The target was a bacterial AB hydrolase-1 domain-containing protein: MKIVLVHGWGFHSGVWDALIPHLGDHEFHCIDLGFVRGGPRASNDMPADSLCIGHSFGVMWLLKHGPRPMRALVSIAGFDCLHKYVPKDVLAAMREGMRRNPQEQMRSFWKRGGFAGHEPGGELDTGGLRGGLDWISTWDAGEELKNLGAPVLALAARDDLVAREEMTEAIWGNGVAELHWLESGGHLLPLTHPQWCAEHINRFADDLES

The starting design was a 67-residue minibinder: SSYERLKKIAREFMDEEELEEYLKKVEEVVKRGEKKGYTREQVLAFLADALNFAGIPPEVVLHAFFA

Folding the sequences together gives this model.
């Protein structure tokens, strides 16, 4: 199967290091969005009819720019629009923090998210990070999700400090996705619970092939 | 209160020593916001949102909105 993987804001494709070994033999395409340099396995290829897996912002990016037709979408702690749930002034303050002292802003973001020990290695791409905040602040992929026409799997943790439970339920609940919850797993499920993620992804992928 | 909400959010990812240091910075920001004509509750509510959604340091809030 062809699998496209897209990391979230403030990360790179190292977020997939623990997950990919559990997914079996597939053609993997890890997209690098240009937030942190030195990420592994970078690819510019997004084959049509791929299973697309996004983490966090990567889901919204896939909804906007992912391959079409899309075989299916997997959301891991993802969202279709963030600015409906985060005040505009807060997003503006984050953009200002990235302008004034990007290293301090990223350190605080990673700490706030509970990412201790899971911070990506490598040099920040501050232009990429600011560009990503512009996307987060302005994009709404609600119509793209509504019109996707492909099966959706959503994996989430109830204790996620970034993609909070209420937002996740509002986006992926009510039959929009096959939604699975961990009670405790945080925001970085591909790193903290790779086997649990893979169990659901593998079953979901097998069902697509039936 | 906004102060209690802010402390609750901070405790999700700070230990008590970190929290004490953080709250000292918060009080500095509140003081400057009050000099700009904001109430204590207004400043604390924004700081709580900034921390909750984006992990924004108090000094960034100061420079973005209360400088």

The site was a largely helical face of the target, running from Asp89 to Arg112, plus loops carrying Val86, Leu161 and Arg164. The binder's third and fourth helices and the loop between them covered a hydrophobic patch around Val90, Ala93 and Met94, while its first two helices approached Lys111 and Arg112. Residues numbered up to 67 below are the binder's, and all higher numbers are the target's. Every structure and binding outcome here was computed, not measured.

In the opening round, the E12L/F46L variant gained predicted affinity and became the parent sequence. Leu12 still packed on the target's Leu161 but gave up the salt bridge to Arg164, and Leu46 only grazed Asp89 and Val90, where phenylalanine had packed. Ile56 also lost Val90. These thinner contacts did not explain the gain.

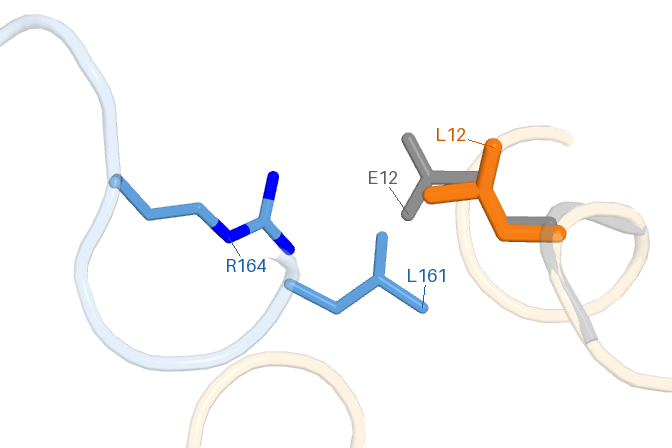
E12L beside the target's Leu161 and Arg164, with the old side chain gray, the new one orange and target residues blue. Dashes in these pictures mark polar contacts in a single prediction; the description keeps to bonds found in a majority of the models.

There was reason to expect that I56T/F65H made binding much weaker. Ile56 had rested on Ala93 and Met94, and Phe65 on Asp89 and Ala93. Both replacements were more polar, which may have spoiled that packing, but the variant could not be placed reliably on the target.

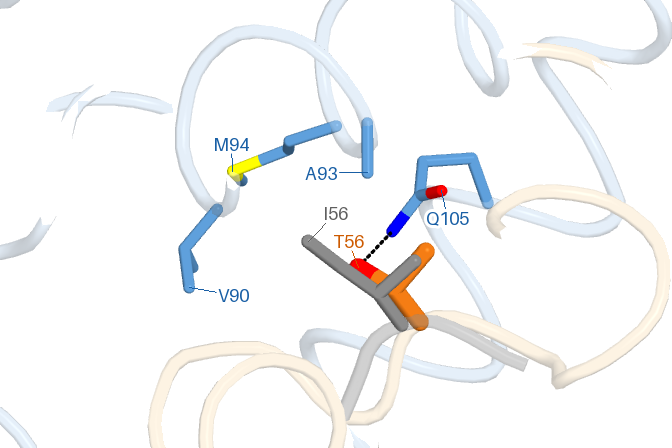
I56T with the target's Val90, Ala93, Met94 and Gln105.

With N52E/I56Y, the binder likely ranked far below the parent sequence, and no trustworthy complex emerged. Asn52 had hydrogen-bonded to Arg112. Either the longer glutamate there or a bulky tyrosine in Ile56's place against Ala93 and Met94 could have upset the fit.

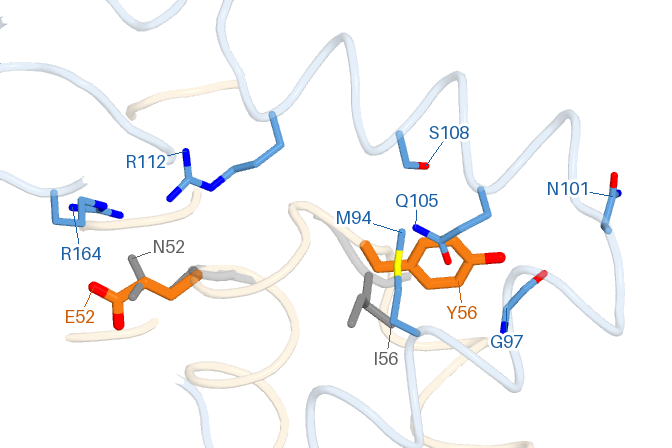
N52E/I56Y laid onto the earlier design's pose, near the target's Met94, Gln105, Arg112 and Arg164.

When L46I/A64S was introduced, predicted binding declined sharply and the docking became uncertain. Leu46 had made little contact, while Ala64 had packed on Glu96. Both new residues favor helices less than the old ones, so the cost may have lain partly in the binder's own structure.

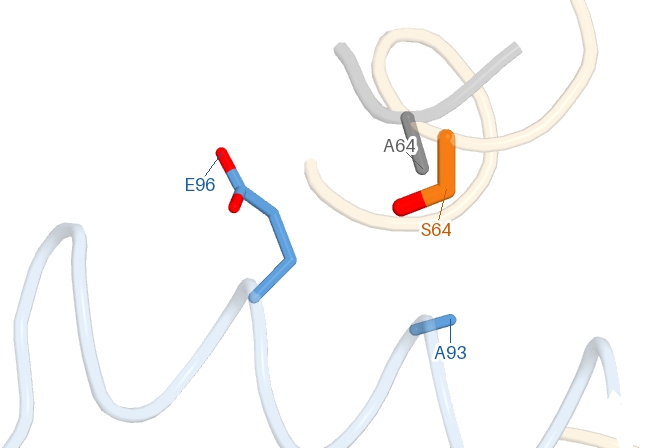
A64S with the target's Ala93 and Glu96.

The binder with L12E/N52D/A54G was predicted to outbind the parent sequence by a wide margin, and replaced it. The restored Glu12 now paired with Arg112 instead of packing on Leu161. Asp52 formed salt bridges and backbone hydrogen bonds with both Arg112 and Arg164, where asparagine had bonded only to Arg112. Gly54 traded alanine's packing on Met94 for a main-chain hydrogen bond with Phe109. Nearby, Ile56 regained Val90, while Leu51 lost its bond to Arg112 and Phe53 left Leu91. Matching acids to the target's arginines plausibly helped, though the three mutations shared the credit.

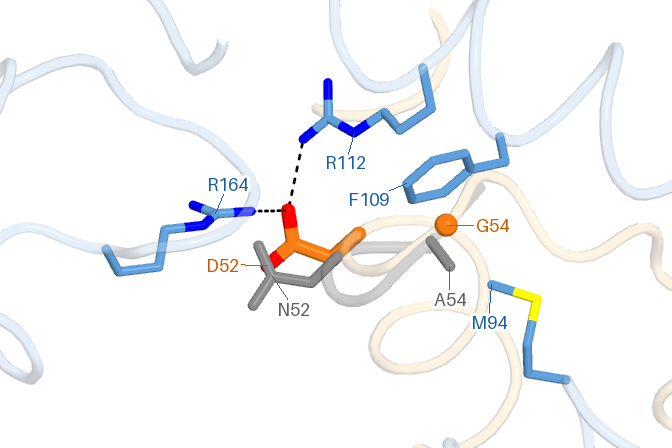
N52D and A54G with the target's Met94, Phe109, Arg112 and Arg164.

The I56F variant lost much of its predicted affinity, leaving no credible binding mode. Ile56 had nestled against Val90, Ala93 and Met94. Phenylalanine is also hydrophobic, so this single mutation suggested that shape mattered here, in keeping with the earlier threonine and tyrosine variants.

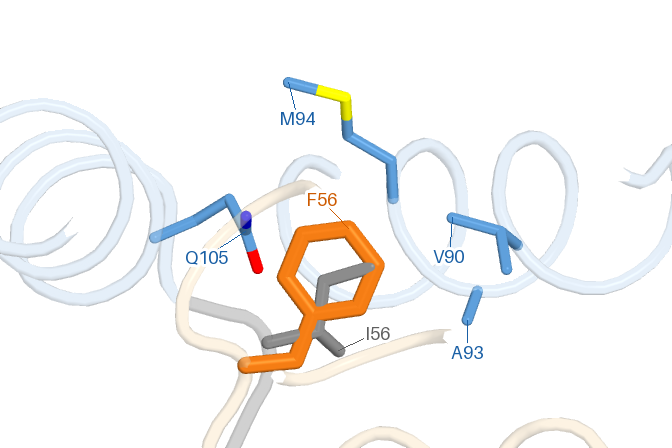
I56F with the target's Val90, Ala93, Met94 and Gln105.

D52Y/E59A/A64D was expected to make binding far weaker, and its orientation on the target was unresolved. Tyrosine removed the charge that had engaged Arg112 and Arg164, and Asp64 put an acid where alanine had touched Glu96. Either seemed a likelier cause than losing Glu59, which had only brushed Arg100.

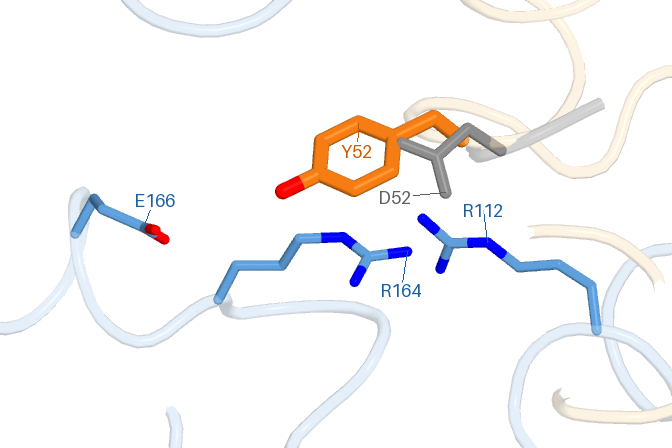
D52Y with the target's Arg112, Arg164 and Glu166.

With L46H/V60K, the binder likely fell well below the parent sequence, again without a dependable pose. Leu46 had only skimmed Asp89, but Val60 had packed on Glu96 and Gly97. A contact against glycine lies close to the target's backbone and may have left little room for a long, charged lysine.

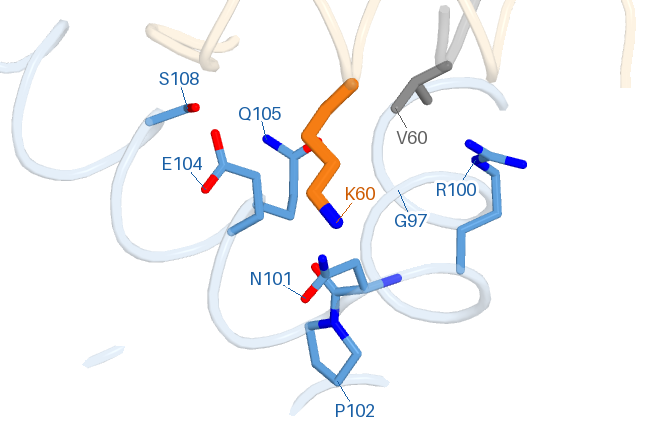
V60K laid onto the earlier design's pose, near the target's Gly97, Arg100, Asn101 and Glu104.

When F13Q was introduced, modelled binding dropped steeply. Phe13 had packed on Lys111 and Arg112. Gln13 kept the Arg112 contact but exchanged the Lys111 packing for a backbone hydrogen bond. An aromatic face suits the long stems and positive tips of such residues, and glutamine was apparently a poor substitute.

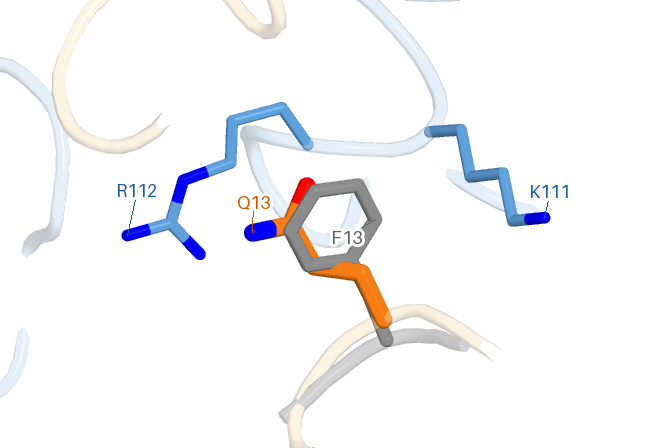
F13Q with the target's Lys111 and Arg112.

The binder with P57K outbound the parent sequence in the prediction and was carried forward. Pro57, in the loop before the fourth helix, had hardly reached Gln105 and Ser108. Lys57 lay along Glu104 and formed a salt bridge with it, which probably outweighed Ile56 slipping off Val90.

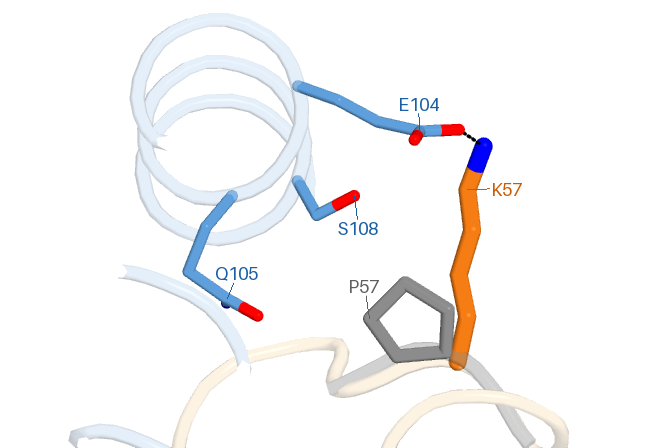
P57K with the target's Glu104, Gln105 and Ser108.

The D52E variant suffered a large loss of predicted affinity. Aspartate had formed salt bridges and backbone hydrogen bonds with both arginines, whereas glutamate kept only the bridge to Arg164 and the backbone bond to Arg112. Gly54 lost its bond to Phe109, and Phe53 left Leu82 and Met94. New packing on Pro87 and Val90 did not compensate. With the charge unchanged, one extra methylene seemed enough to disturb this region.

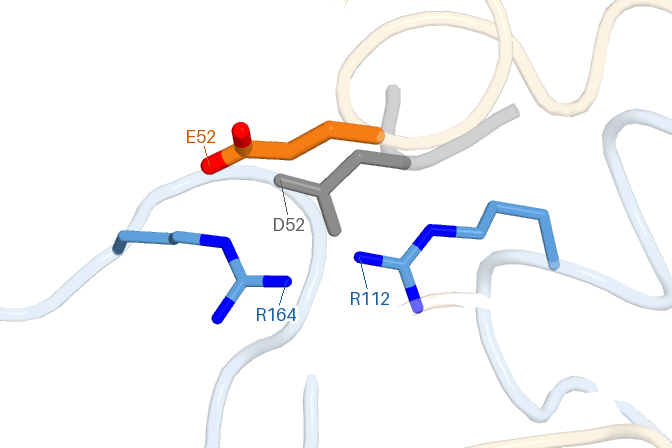
D52E with the target's Arg112 and Arg164.

There was reason to expect much weaker binding from E18K/D52F/H63F. Lys18 lost glutamate's salt bridge to Lys111, and Phe63 lost histidine's hydrogen bond and packing with Arg100. Phe52 packed on Arg112, Gly113 and Val162 but could form no salt bridges. The binder shifted, bringing Arg5 and Lys8 to the target's loop at Asp159 and Leu161, while Glu12 parted from Arg112, Gly54 from Phe109 and Ile56 from Met94. No single mutation could be blamed.

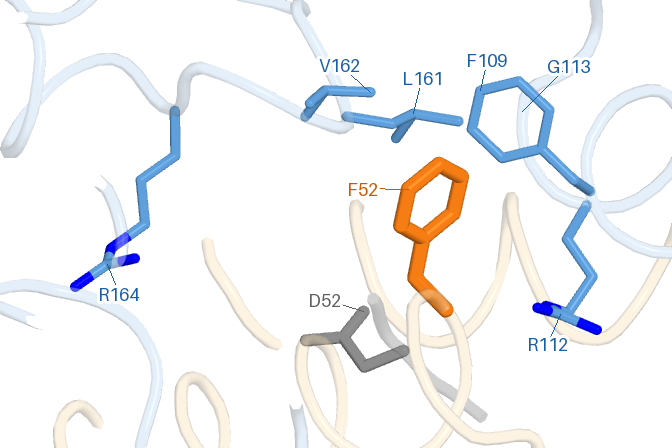
D52F with the target's Arg112, Gly113, Val162 and Arg164.

With E12Q/L46Y, the binder likely ranked far beneath the parent sequence. Gln12 reduced the salt bridge with Arg112 to a hydrogen bond, while Tyr46 packed on Asp89 more fully than leucine had. The lost charge may have mattered, but an aromatic at position 46 had also been present in the lower-ranked starting design.

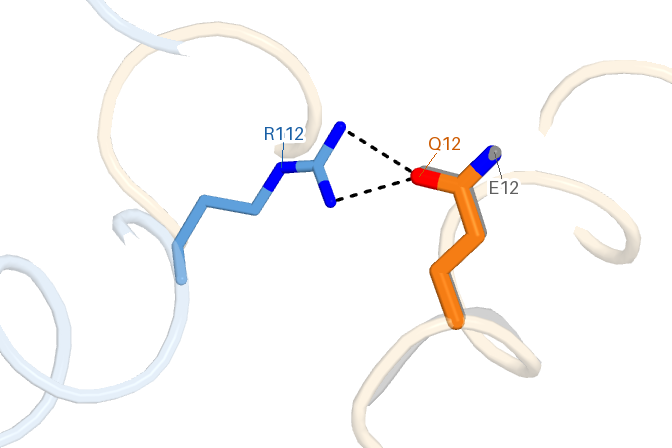
E12Q with the target's Arg112.

When E12D/G54A/F65H was introduced, predicted binding held steady, and the parent sequence was retained. Asp12 preserved the salt bridge to Arg112. Ala54 kept the main-chain bond to Phe109, packed on it and Met94, and added a backbone hydrogen bond to Gln105. His65 gave up Ala92 and Ala93 but stayed on Asp89 and bonded to its backbone. Gains and losses may have cancelled. The tolerance of histidine here also pointed to threonine as the likelier problem in I56T/F65H.

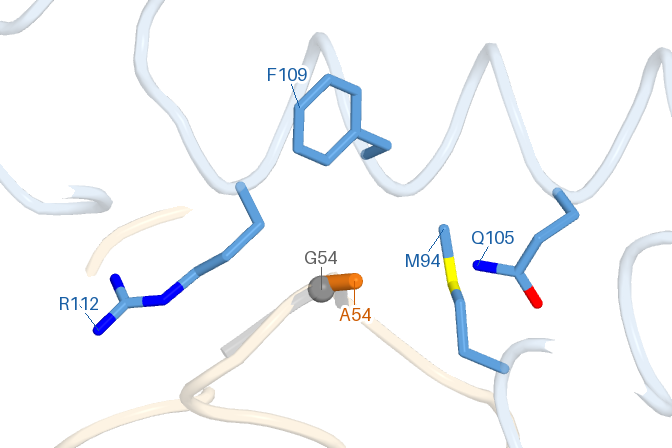
G54A with the target's Met94, Gln105, Phe109 and Arg112.

The binder with F13I/D49I was predicted to underperform the parent sequence badly. Ile13 still packed on Lys111 and Arg112, and Ile49 settled onto Pro87 and Val90, which aspartate had scarcely touched. However, Phe53 lost Leu82, Val90 and Met94 and met Arg164 instead. That rearrangement, or the missing ring at position 13, could have accounted for the drop.

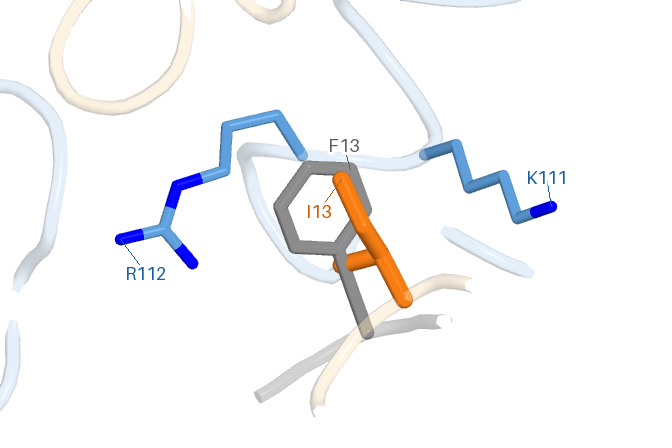
F13I with the target's Lys111 and Arg112.

The D49V/K57R/F65I variant lost a great deal of predicted affinity. Val49 packed on Pro87 and Val90, but Arg57 only grazed Glu104 and Ser108, without lysine's salt bridge. Ile65 kept Asp89 while losing Ala92 and Ala93. As histidine had shed those same alanine contacts in a neutral variant, suspicion fell more on positions 49 and 57.

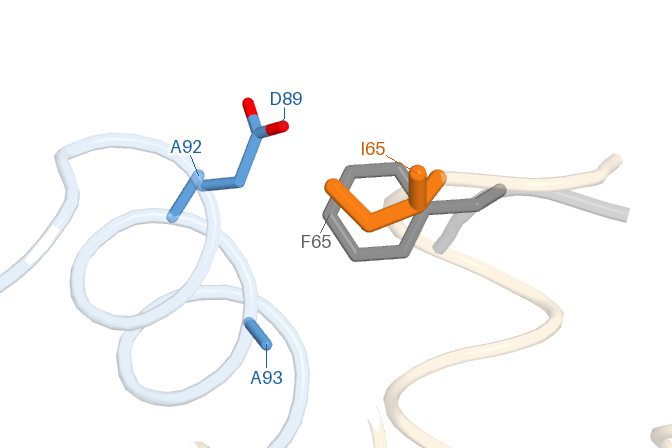
F65I with the target's Asp89, Ala92 and Ala93.

E18D/L46I was expected to make binding weaker. The shorter Asp18 barely reached Lys111, with which glutamate had formed a salt bridge, and Ile46 stayed as marginal to Asp89 as leucine. The lost bridge was the visible change, although isoleucine could also have strained its helix.

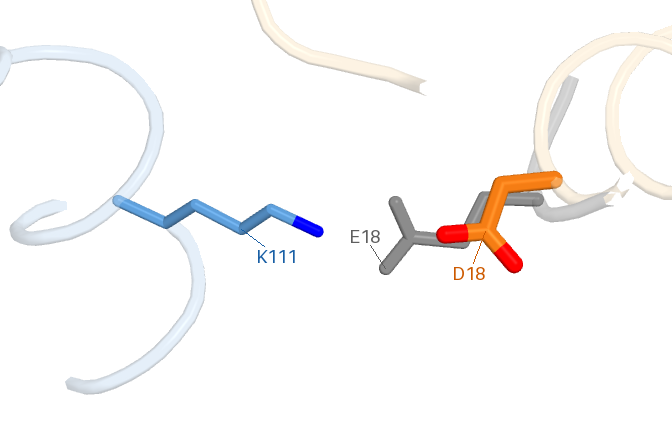
E18D with the target's Lys111.

With F53M, the binder likely ranked alongside the parent sequence, which stayed in place. Met53 kept Val86 and Val90 and exchanged Leu82 and Met94 for Pro87, while Gly54 lost its bond to Phe109. A flexible hydrophobic side chain apparently served about as well as the ring.

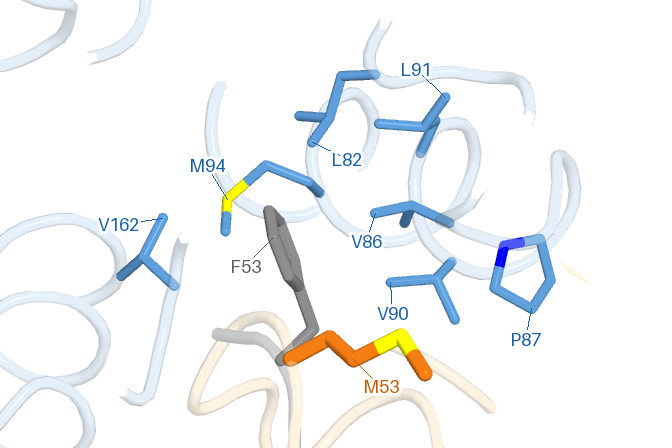
F53M with the target's Leu82, Val86, Pro87, Val90 and Met94.

The best design overall carried F46L/N52D/A54G/P57K relative to the start. It was predicted to bind far better, through a confidently modelled interface: SSYERLKKIAREFMDEEELEEYLKKVEEVVKRGEKKGYTREQVLALLADALDFGGIKPEVVLHAFFA

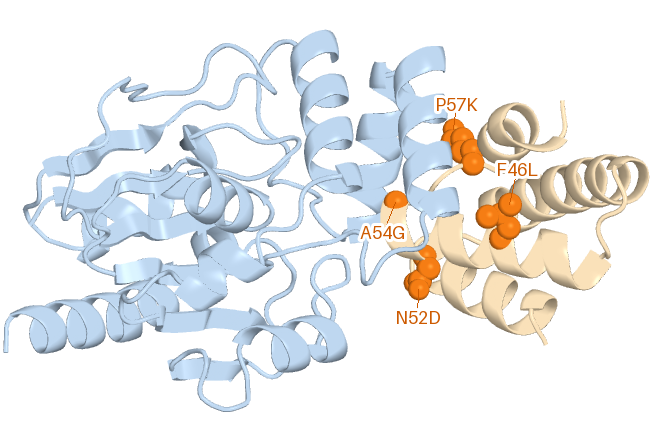
The whole final complex, with the target pale blue, the binder pale orange and side chains that differ from the start as orange spheres.

The predictions favored a binder that met the target's basic residues with acids of the right reach. Aspartate at position 52 engaged both Arg112 and Arg164, and even glutamate served poorly there. Glutamate or aspartate at 12 paired with Arg112, and glutamate at 18 reached Lys111, with Phe13 lying against both. Elsewhere, lysine at 57 complemented Glu104.

On the hydrophobic patch, the models favored phenylalanine or methionine at 53, glycine or alanine at 54, and isoleucine at 56. Val60, His63 and Ala64 covered Glu96, Gly97 and Arg100, though they were only ever changed alongside other residues. Leucine at 46 was retained despite making little contact. The predictions argued most clearly against an aromatic at 56, a longer side chain at 52 and glutamine at 13. More tentatively, they disfavored lysine at 60, polar residues at 64 and branched hydrophobics at 49, whose extra packing never came with better predicted binding.